# Side-chain swaps in a minibinder against shikimate kinase

The target was shikimate kinase from Methanomethylovorans, possibly a single domain of the protein.

Target sequence: MNITMIGMPGSGKTSIGREVARILECDFVDIDQLVRKKAGLSLQDIIDTEGDEALVKMEEKIVVGLKINDRMVISPGGSIVYSDKAMNYLKEKTIIIFLHTPLSRVKQQINNQDSRGIVGLKGRSFEILFAERFPLYQKYADMSIDIGDRDTISSVAAKIVEAVRYVPEK

Starting binder sequence: MSFADKVLNEFFEKYSEFFDQFDSEAQSNLIYLSYKLLKKIAEKLDTKEKRDKIYKKIIEAIKENEGNIEKTEKSFEKIKKEL

Co-folded model of the target and the binder:
């Protein structure tokens, strides 16, 4: 079983994805970390020097080059949904889960963290970015997990583990 | 930044907390519907008075429809046609 986590920056996809991997005894793969390692630059430095499209292309190249073995949880960057090629590769080999976090909660988490390295954000409200990405999340997701006000990393990870229990393997 | 982006920024800066009252699915769809409408009509909203009038119509339509997506989408089509 292989799982891909998608959602807005600040939705908790990396932390929740890591907990899902721990419960299922899977490998966890952070695509943003692989991009930084391969480029030798931060995500914001890539955007500043080469542009948004270059970062998306780097993520795409890394994703389609992954050998997706059994028992992997993959957390790509929030902009991966702009790559139809990467998303089709992931959809063929993994169960794609959209973390549907309330936007107010996403915004609180981003305000508490560095907002650098976010494709398409510069000078725009987070609602605009979300509205552009939302139809893409819906297009590619195999399932959506709603995050409630009382949910924790552990409770959401448990929801995901239960939801995928009955899904045929790809 | 495009003029449409300026209109959208102004609207969401003013009304972002309004959307917090809805569950995540309704919230997401209402934000998306508001984005689509304002993006489409932004060029016609070239004065602050016109923008404020349309922003109020959007918010009032969502309130009257109690966040119902299908009813709100119909209300937004009326707003667009009357413009």
């Amino acid at each position: 079983m292989n799982i891909t986590m998608i959602g807005m920056p600040g939705s908790g996809k990396t932390s929740i994805g890591r907990e899902v991997a721990r419960i299922l005894e899977c490998d966890f793969v952070d695509i943003d970390q692989l991009v930084r390692k391969k480029a030798g630059l931060s995500l914001q430095d890539i955007i500043d020097t080469e542009g948004d499209e270059a970062l998306v292309k780097m993520e795409e190249k890394i994703v389609v080059g992954l050998k997706i073995n059994d028992r992997m949880v993959i957390s790509p960057g929030g902009s991966i949904v702009y790559s139809d090629k990467a998303m089709n590769y992931l959809k063929e080999k993994t169960i794609i889960i959209f973390l549907h976090t309330p936007l107010s909660r996403v915004k609180q988490q981003i305000n508490n963290q560095d907002s650098r390295g976010i494709v398409g954000l510069k000078g725009r409200s987070f609602e605009i970015l979300f509205a552009e990405r939302f139809p893409l999340y819906q297009k590619y997701a195999d399932m959506s997990i709603d995050i409630g006000d009382r949910d924790t990393i552990s409770s959401v990870a448990a929801k995901i583990v239960e939801a995928v229990r009955y899904v045929p393997e790809k | 930044m495009s003029f449409a982006d300026k209109v959208l920024n102004e609207f969401f800066e003013k009304y972002s907390e309004f959307f917090d009252q809805f569950d995540s699915e309704a919230q997401s769809n209402l934000i998306y519907l508001s984005y689509k409408l304002l993006k489409k009509i932004a060029e016609k909203l070239d004065t602050k008075e016109k923008r404020d009038k349309i922003y109020k119509k959007i918010i009032e339509a969502i309130k009257e429809n109690e966040g119902n997506i299908e009813k709100t989408e119909k209300s937004f089509e009326k707003i667009k046609k009357e413009l």

All structures and outcomes below are computed predictions of the interface, and none was checked by experiment.

## 1. p.Ser24Asp + p.Ser28Tyr

With p.Ser24Asp + p.Ser28Tyr, predicted affinity decreased sharply. Both serines, in binder helix 2, had hydrogen-bonded to target His100, Ser24 through its backbone. Asp24 only rested against target Pro102, while Tyr28 packed more widely and bonded to the backbone of target Thr101. Both His100 bonds vanished, as did the bond from binder Gln27 to the backbone of target Leu103. Neither swap could be blamed separately, and the starting design remained the template.

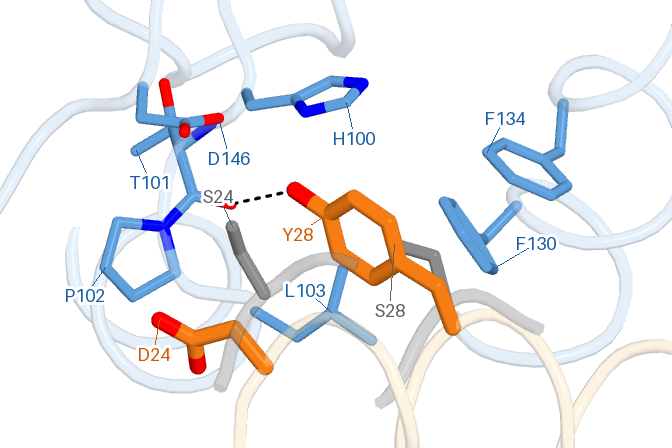
Swaps p.Ser24Asp + p.Ser28Tyr near target His100, Pro102 and Phe134, with old side chains gray, new ones orange and target residues blue. The close-ups each come from a single predicted structure, whose polar contacts are dashed; the discussion ignores those that don't recur across predictions.

## 2. p.Phe12Arg

The p.Phe12Arg variant was far inferior by the score. Phe12, in binder helix 1, had packed against target Glu127. Although arginine might pair with a glutamate, the variant could not be placed reliably on the target, suggesting that aromatic packing mattered more here than opposite charge.

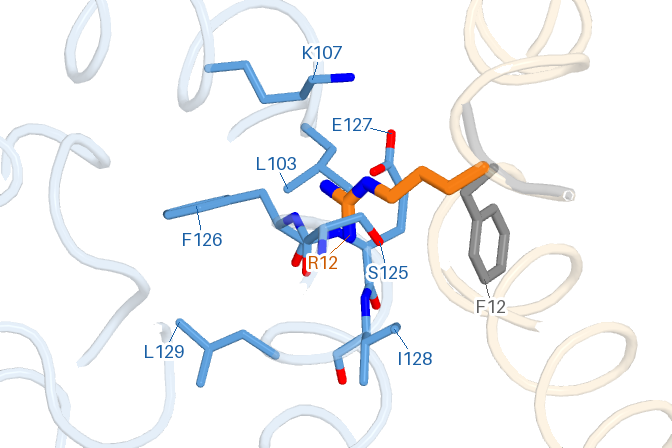
The p.Phe12Arg variant laid onto the earlier design's pose, near target Glu127 and Ile128.

## 3. p.Asn9His

The predicted effect of p.Asn9His was negative. Asn9, in binder helix 1, had hydrogen-bonded to the backbone of target Gly123 and Ser125 and packed against Arg124. Histidine only grazed this loop, and the salt bridge from binder Asp5 to target Arg124 disappeared. The ring probably could not reproduce the small amide's bonding geometry.

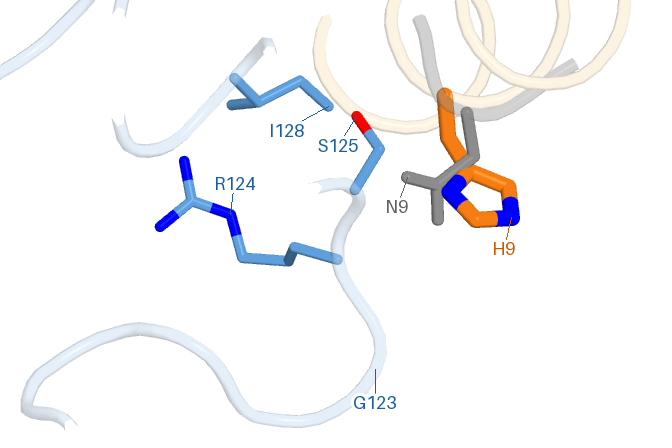
Swap p.Asn9His beside target Gly123, Arg124 and Ser125.

## 4. p.Ser24Tyr + p.Tyr32Glu

Combining p.Ser24Tyr + p.Tyr32Glu greatly decreased predicted affinity. Binder Ser24 had sat against target His100 and Pro102, and binder Tyr32 had covered target Ala131, Phe134 and Pro135. No dependable binding arrangement emerged for the variant. Crowding at position 24 or a charge on that nonpolar patch could each have been responsible.

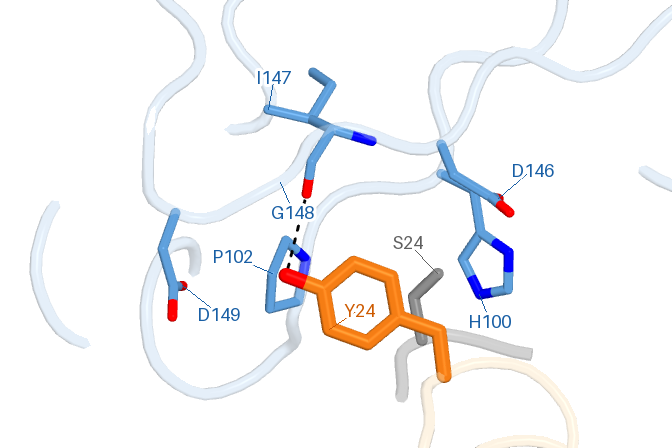
Swap p.Ser24Tyr near target His100, Pro102 and Asp146.

## 5. p.Met1Ile + p.Glu25Tyr

The pair p.Met1Ile + p.Glu25Tyr was superior by the score and became the template. At the binder's N-terminus, Ile1 packed against target Gly123, which methionine had only brushed, and binder Asp5 gained packing against target Arg124. Tyr25, in helix 2, stayed as marginal to target His100 as glutamate had been. The contacts pointed toward Ile1, but neither swap was tested alone.

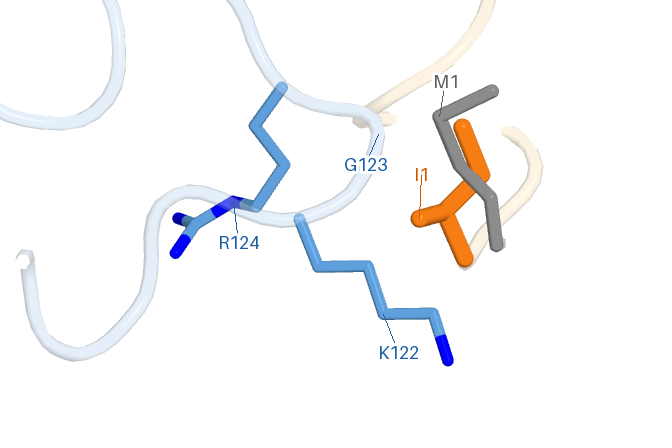
Swap p.Met1Ile beside target Lys122, Gly123 and Arg124.

## 6. p.Tyr35Phe

Predicted affinity was essentially unchanged by p.Tyr35Phe, and the template was kept. Either ring at this position in binder helix 2 lay against target Ile128, Ala131 and Glu132, so the hydroxyl appeared dispensable.

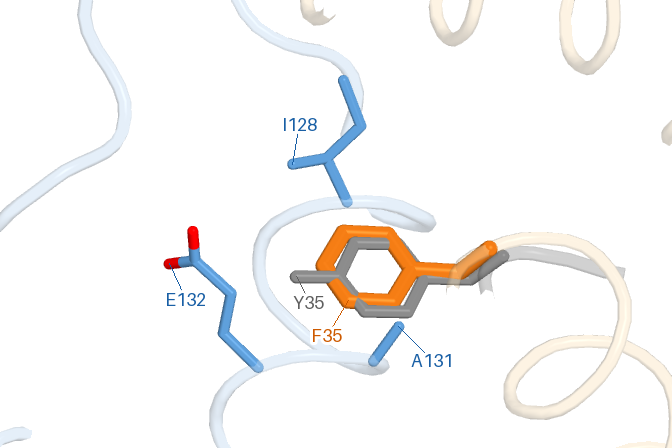
Swap p.Tyr35Phe against target Ile128, Ala131 and Glu132.

## 7. p.Asn9Gln + p.Gln27His

Together, p.Asn9Gln + p.Gln27His had a strongly negative predicted effect. Gln9 kept the bonds to the backbone of target Gly123 and Ser125, but binder Ile1 lost its packing on Gly123, and Asp5 both its packing and its salt bridge with target Arg124. The longer amide may have pushed helix 1 off the loop. However, His27 also replaced a hydrogen bond to the backbone of target Leu103 with simple packing, so the cause remained ambiguous.

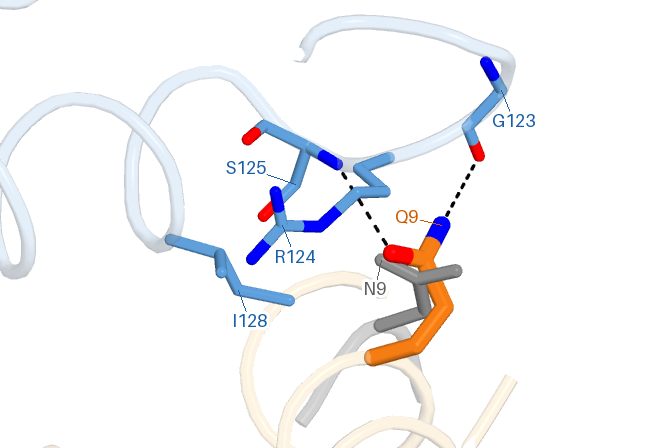
Swap p.Asn9Gln near target Gly123, Arg124 and Ser125.

## 8. p.Tyr32Met

Swap p.Tyr32Met gave a variant inferior by the score. Methionine still reached target Phe134 and Pro135 but not Ala131, and binder Asn29 lost contact with Phe134. A new hydrogen bond from binder Tyr35 to target Glu132 did not compensate. A broad ring seemed to cover this nonpolar surface better than a flexible chain.

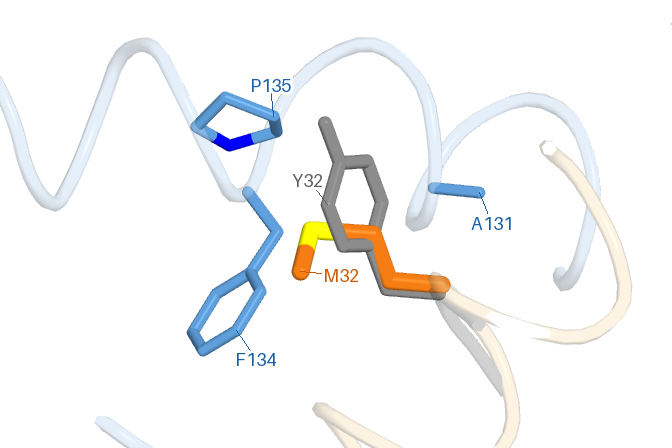
Swap p.Tyr32Met against target Ala131, Phe134 and Pro135.

## 9. p.Ile1His + p.Asn9Tyr

Predicted affinity decreased steeply with p.Ile1His + p.Asn9Tyr. His1 left target Gly123 and found no lasting partner. Tyr9 lay against target Arg124 and Ser125 without asparagine's backbone bonds, and binder Asp5 stopped packing on Arg124. Both swaps removed contacts with the same loop, and their shares could not be separated.

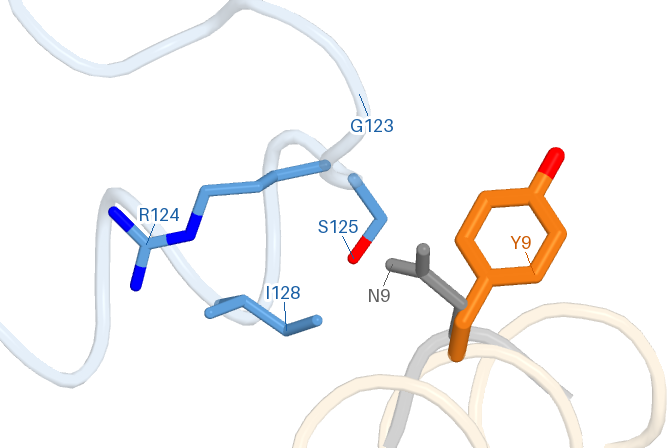
Swap p.Asn9Tyr beside target Arg124 and Ser125.

## 10. p.Asn9Glu

On its own, p.Asn9Glu was markedly inferior by the score. Glutamate bonded to the backbone of target Ser125 but not Gly123, as might be expected of a side chain that cannot donate a hydrogen bond. Binder Ile1 lost its hold on target Gly123, and Asp5 its packing and salt bridge with Arg124. New contacts, including packing of binder Glu9 and Phe12 on target Ile128, did not offset this.

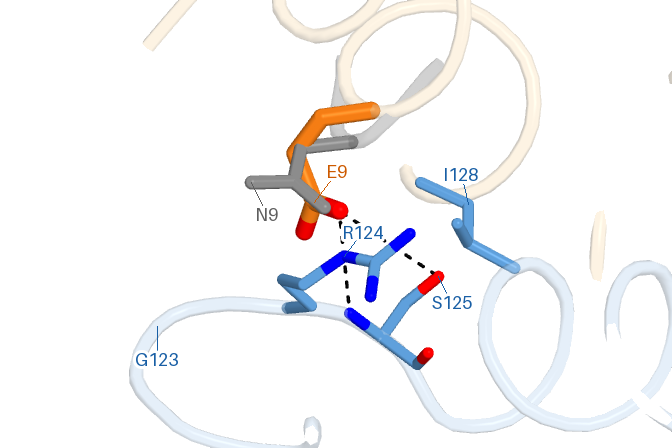
Swap p.Asn9Glu near target Gly123, Ser125 and Ile128.

## 11. p.Ile1Ser + p.Tyr35Phe

For p.Ile1Ser + p.Tyr35Phe, the predicted effect was negative. Phe35 preserved tyrosine's contacts, whereas Ser1 no longer held target Gly123 and binder Asp5 lost its packing on target Arg124. Since p.Tyr35Phe alone had been neutral, losing the nonpolar bulk of Ile1 was the likely cause.

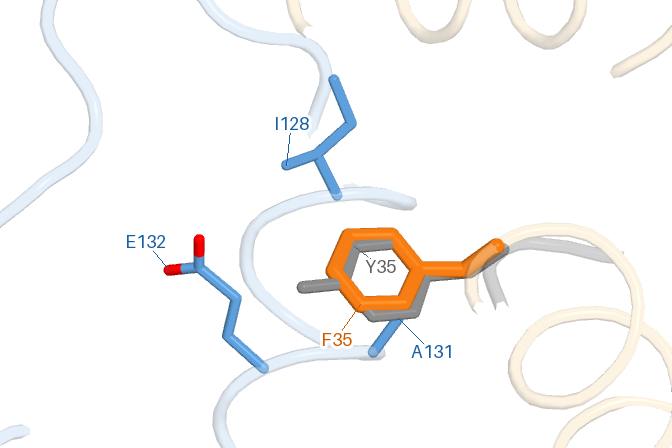
Swap p.Tyr35Phe with target Ile128, Ala131 and Glu132.

## 12. p.Ser24Asn

With p.Ser24Asn, predicted affinity increased, and this variant became the template. Serine had packed on target His100 and bonded to it through the binder backbone. Asparagine bonded to the backbone of His100 and to target Asp146, and packed on both His100 and Pro102, although binder Tyr32 lost contact with target Phe134. An amide can donate a hydrogen bond to Asp146, whereas the aspartate tried earlier would have brought a like charge, which may explain the preference.

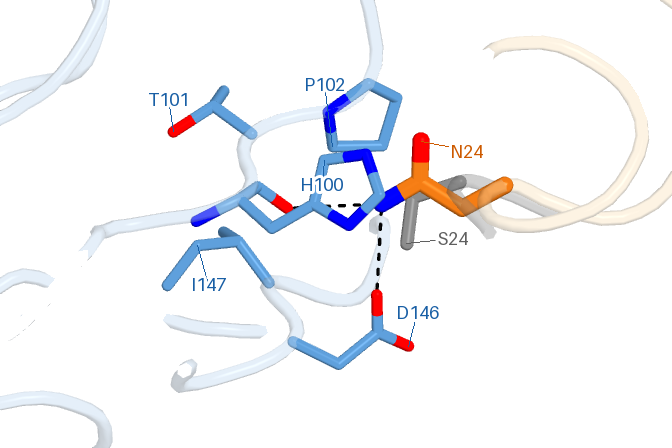
Swap p.Ser24Asn among target His100, Pro102 and Asp146.

## 13. p.Asn9Val

The p.Asn9Val variant proved inferior by the score. Valine has no side-chain hydrogen-bonding group and only skimmed the target loop from Gly123 to Ser125, while binder Asp5 again lost packing on target Arg124. Binder Phe12 and Tyr32 gained packing on target Ile128 and Phe134, respectively, apparently too little to replace the backbone bonds.

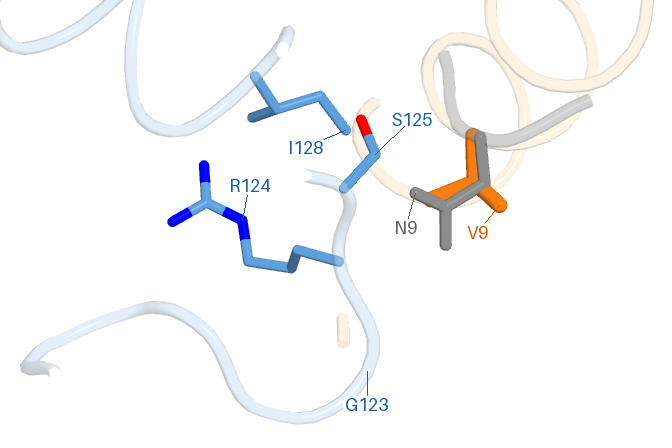
Swap p.Asn9Val near target Gly123, Arg124, Ser125 and Ile128.

## 14. p.Leu8Val

A negative predicted effect followed p.Leu8Val, in binder helix 1. Valine still packed on target Ile128, as leucine had. Binder Asp5 gained contact with Ile128 and Asn9 a further bond to target Ser125, while binder Tyr35 lost contact with target Glu132. These changes did not clearly explain the result, although valine's shorter reach and lower helix propensity may have contributed.

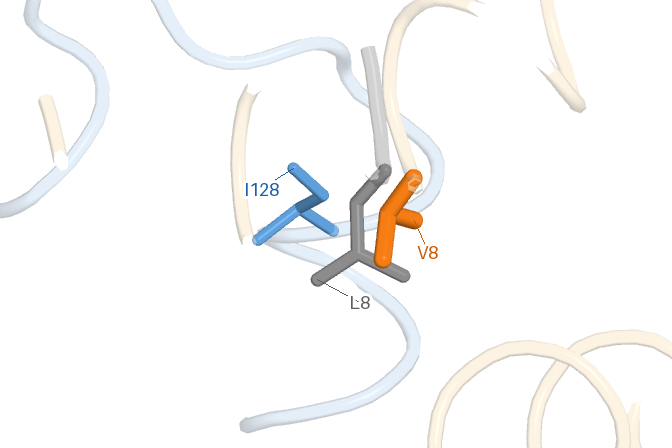
Swap p.Leu8Val against target Ile128.

## 15. p.Tyr35Phe

Repeated on the template carrying Asn24, p.Tyr35Phe had a neutral predicted effect and was not adopted. Packing on target Ile128, Ala131 and Glu132 was again preserved, supporting the inference that the ring did the work.

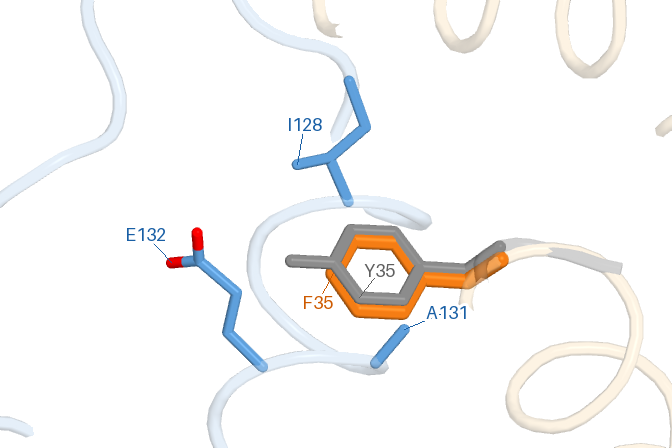
Swap p.Tyr35Phe beside target Ile128, Ala131 and Glu132.

## 16. p.Ile1Gln + p.Gln27Glu

Predicted affinity decreased with p.Ile1Gln + p.Gln27Glu. Gln1 only brushed target Gly123, where isoleucine had packed. Binder Gln27 was by now only in slight contact with target Leu103 and Ser104, and Glu27 was similarly peripheral. The loss at position 1 was the more visible change, but an effect of the added charge could not be excluded.

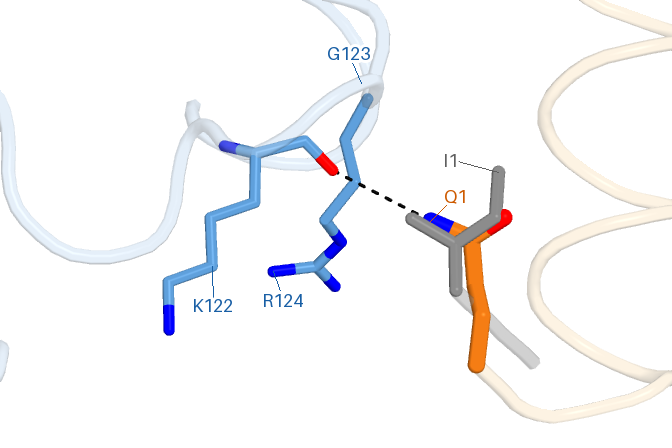
Swap p.Ile1Gln near target Lys122, Gly123 and Arg124.

## What the predictions favored

The best design was variant 12, which carried p.Met1Ile + p.Ser24Asn + p.Glu25Tyr. It was far superior to the starting design by the score, and its interface was predicted with confidence.

Final binder sequence: ISFADKVLNEFFEKYSEFFDQFDNYAQSNLIYLSYKLLKKIAEKLDTKEKRDKIYKKIIEAIKENEGNIEKTEKSFEKIKKEL

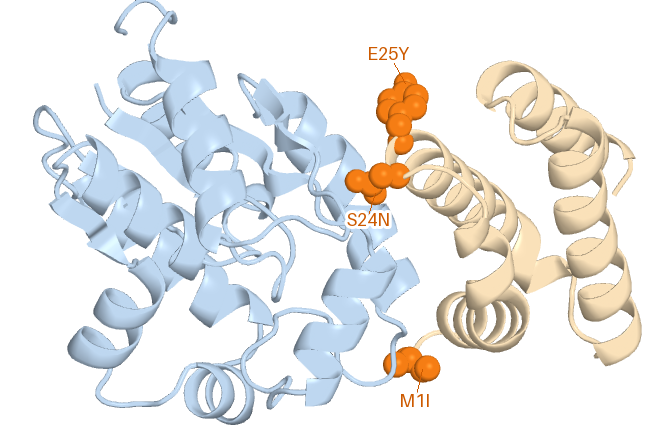
The whole final complex, with the target pale blue, the binder pale orange and the side chains that differ from the start as orange spheres.

At the target loop from Gly123 to Ser125, the predictions favored a short amide, binder Asn9, bonding to the backbone, with Asp5 forming a salt bridge to target Arg124. Every variant that replaced Asn9 was inferior and weakened the Asp5 contact. A branched nonpolar residue at binder position 1 seemed to help, although the evidence came only from paired swaps.

Around target His100 and Asp146, the predictions favored small, uncharged polar side chains. Binder Asn24 bridged the two, and Ser28, never varied alone, bonded to His100.

Along the target helix from Glu127 to Pro135, they favored substantial nonpolar side chains: binder Leu8 on Ile128, Phe12 on Glu127, Tyr32 on Ala131 and Pro135, and either tyrosine or phenylalanine at position 35. Binder Asn29 and Ile31 also packed here but went untested.

The changes to avoid, on these predictions, were replacing Asn9, shortening Leu8, and trading the rings at binder positions 12 and 32 for charged or flexible chains. Polar residues at position 1, acid or bulk at position 24, and bulk at position 28 were also suspect, though tested only in combination.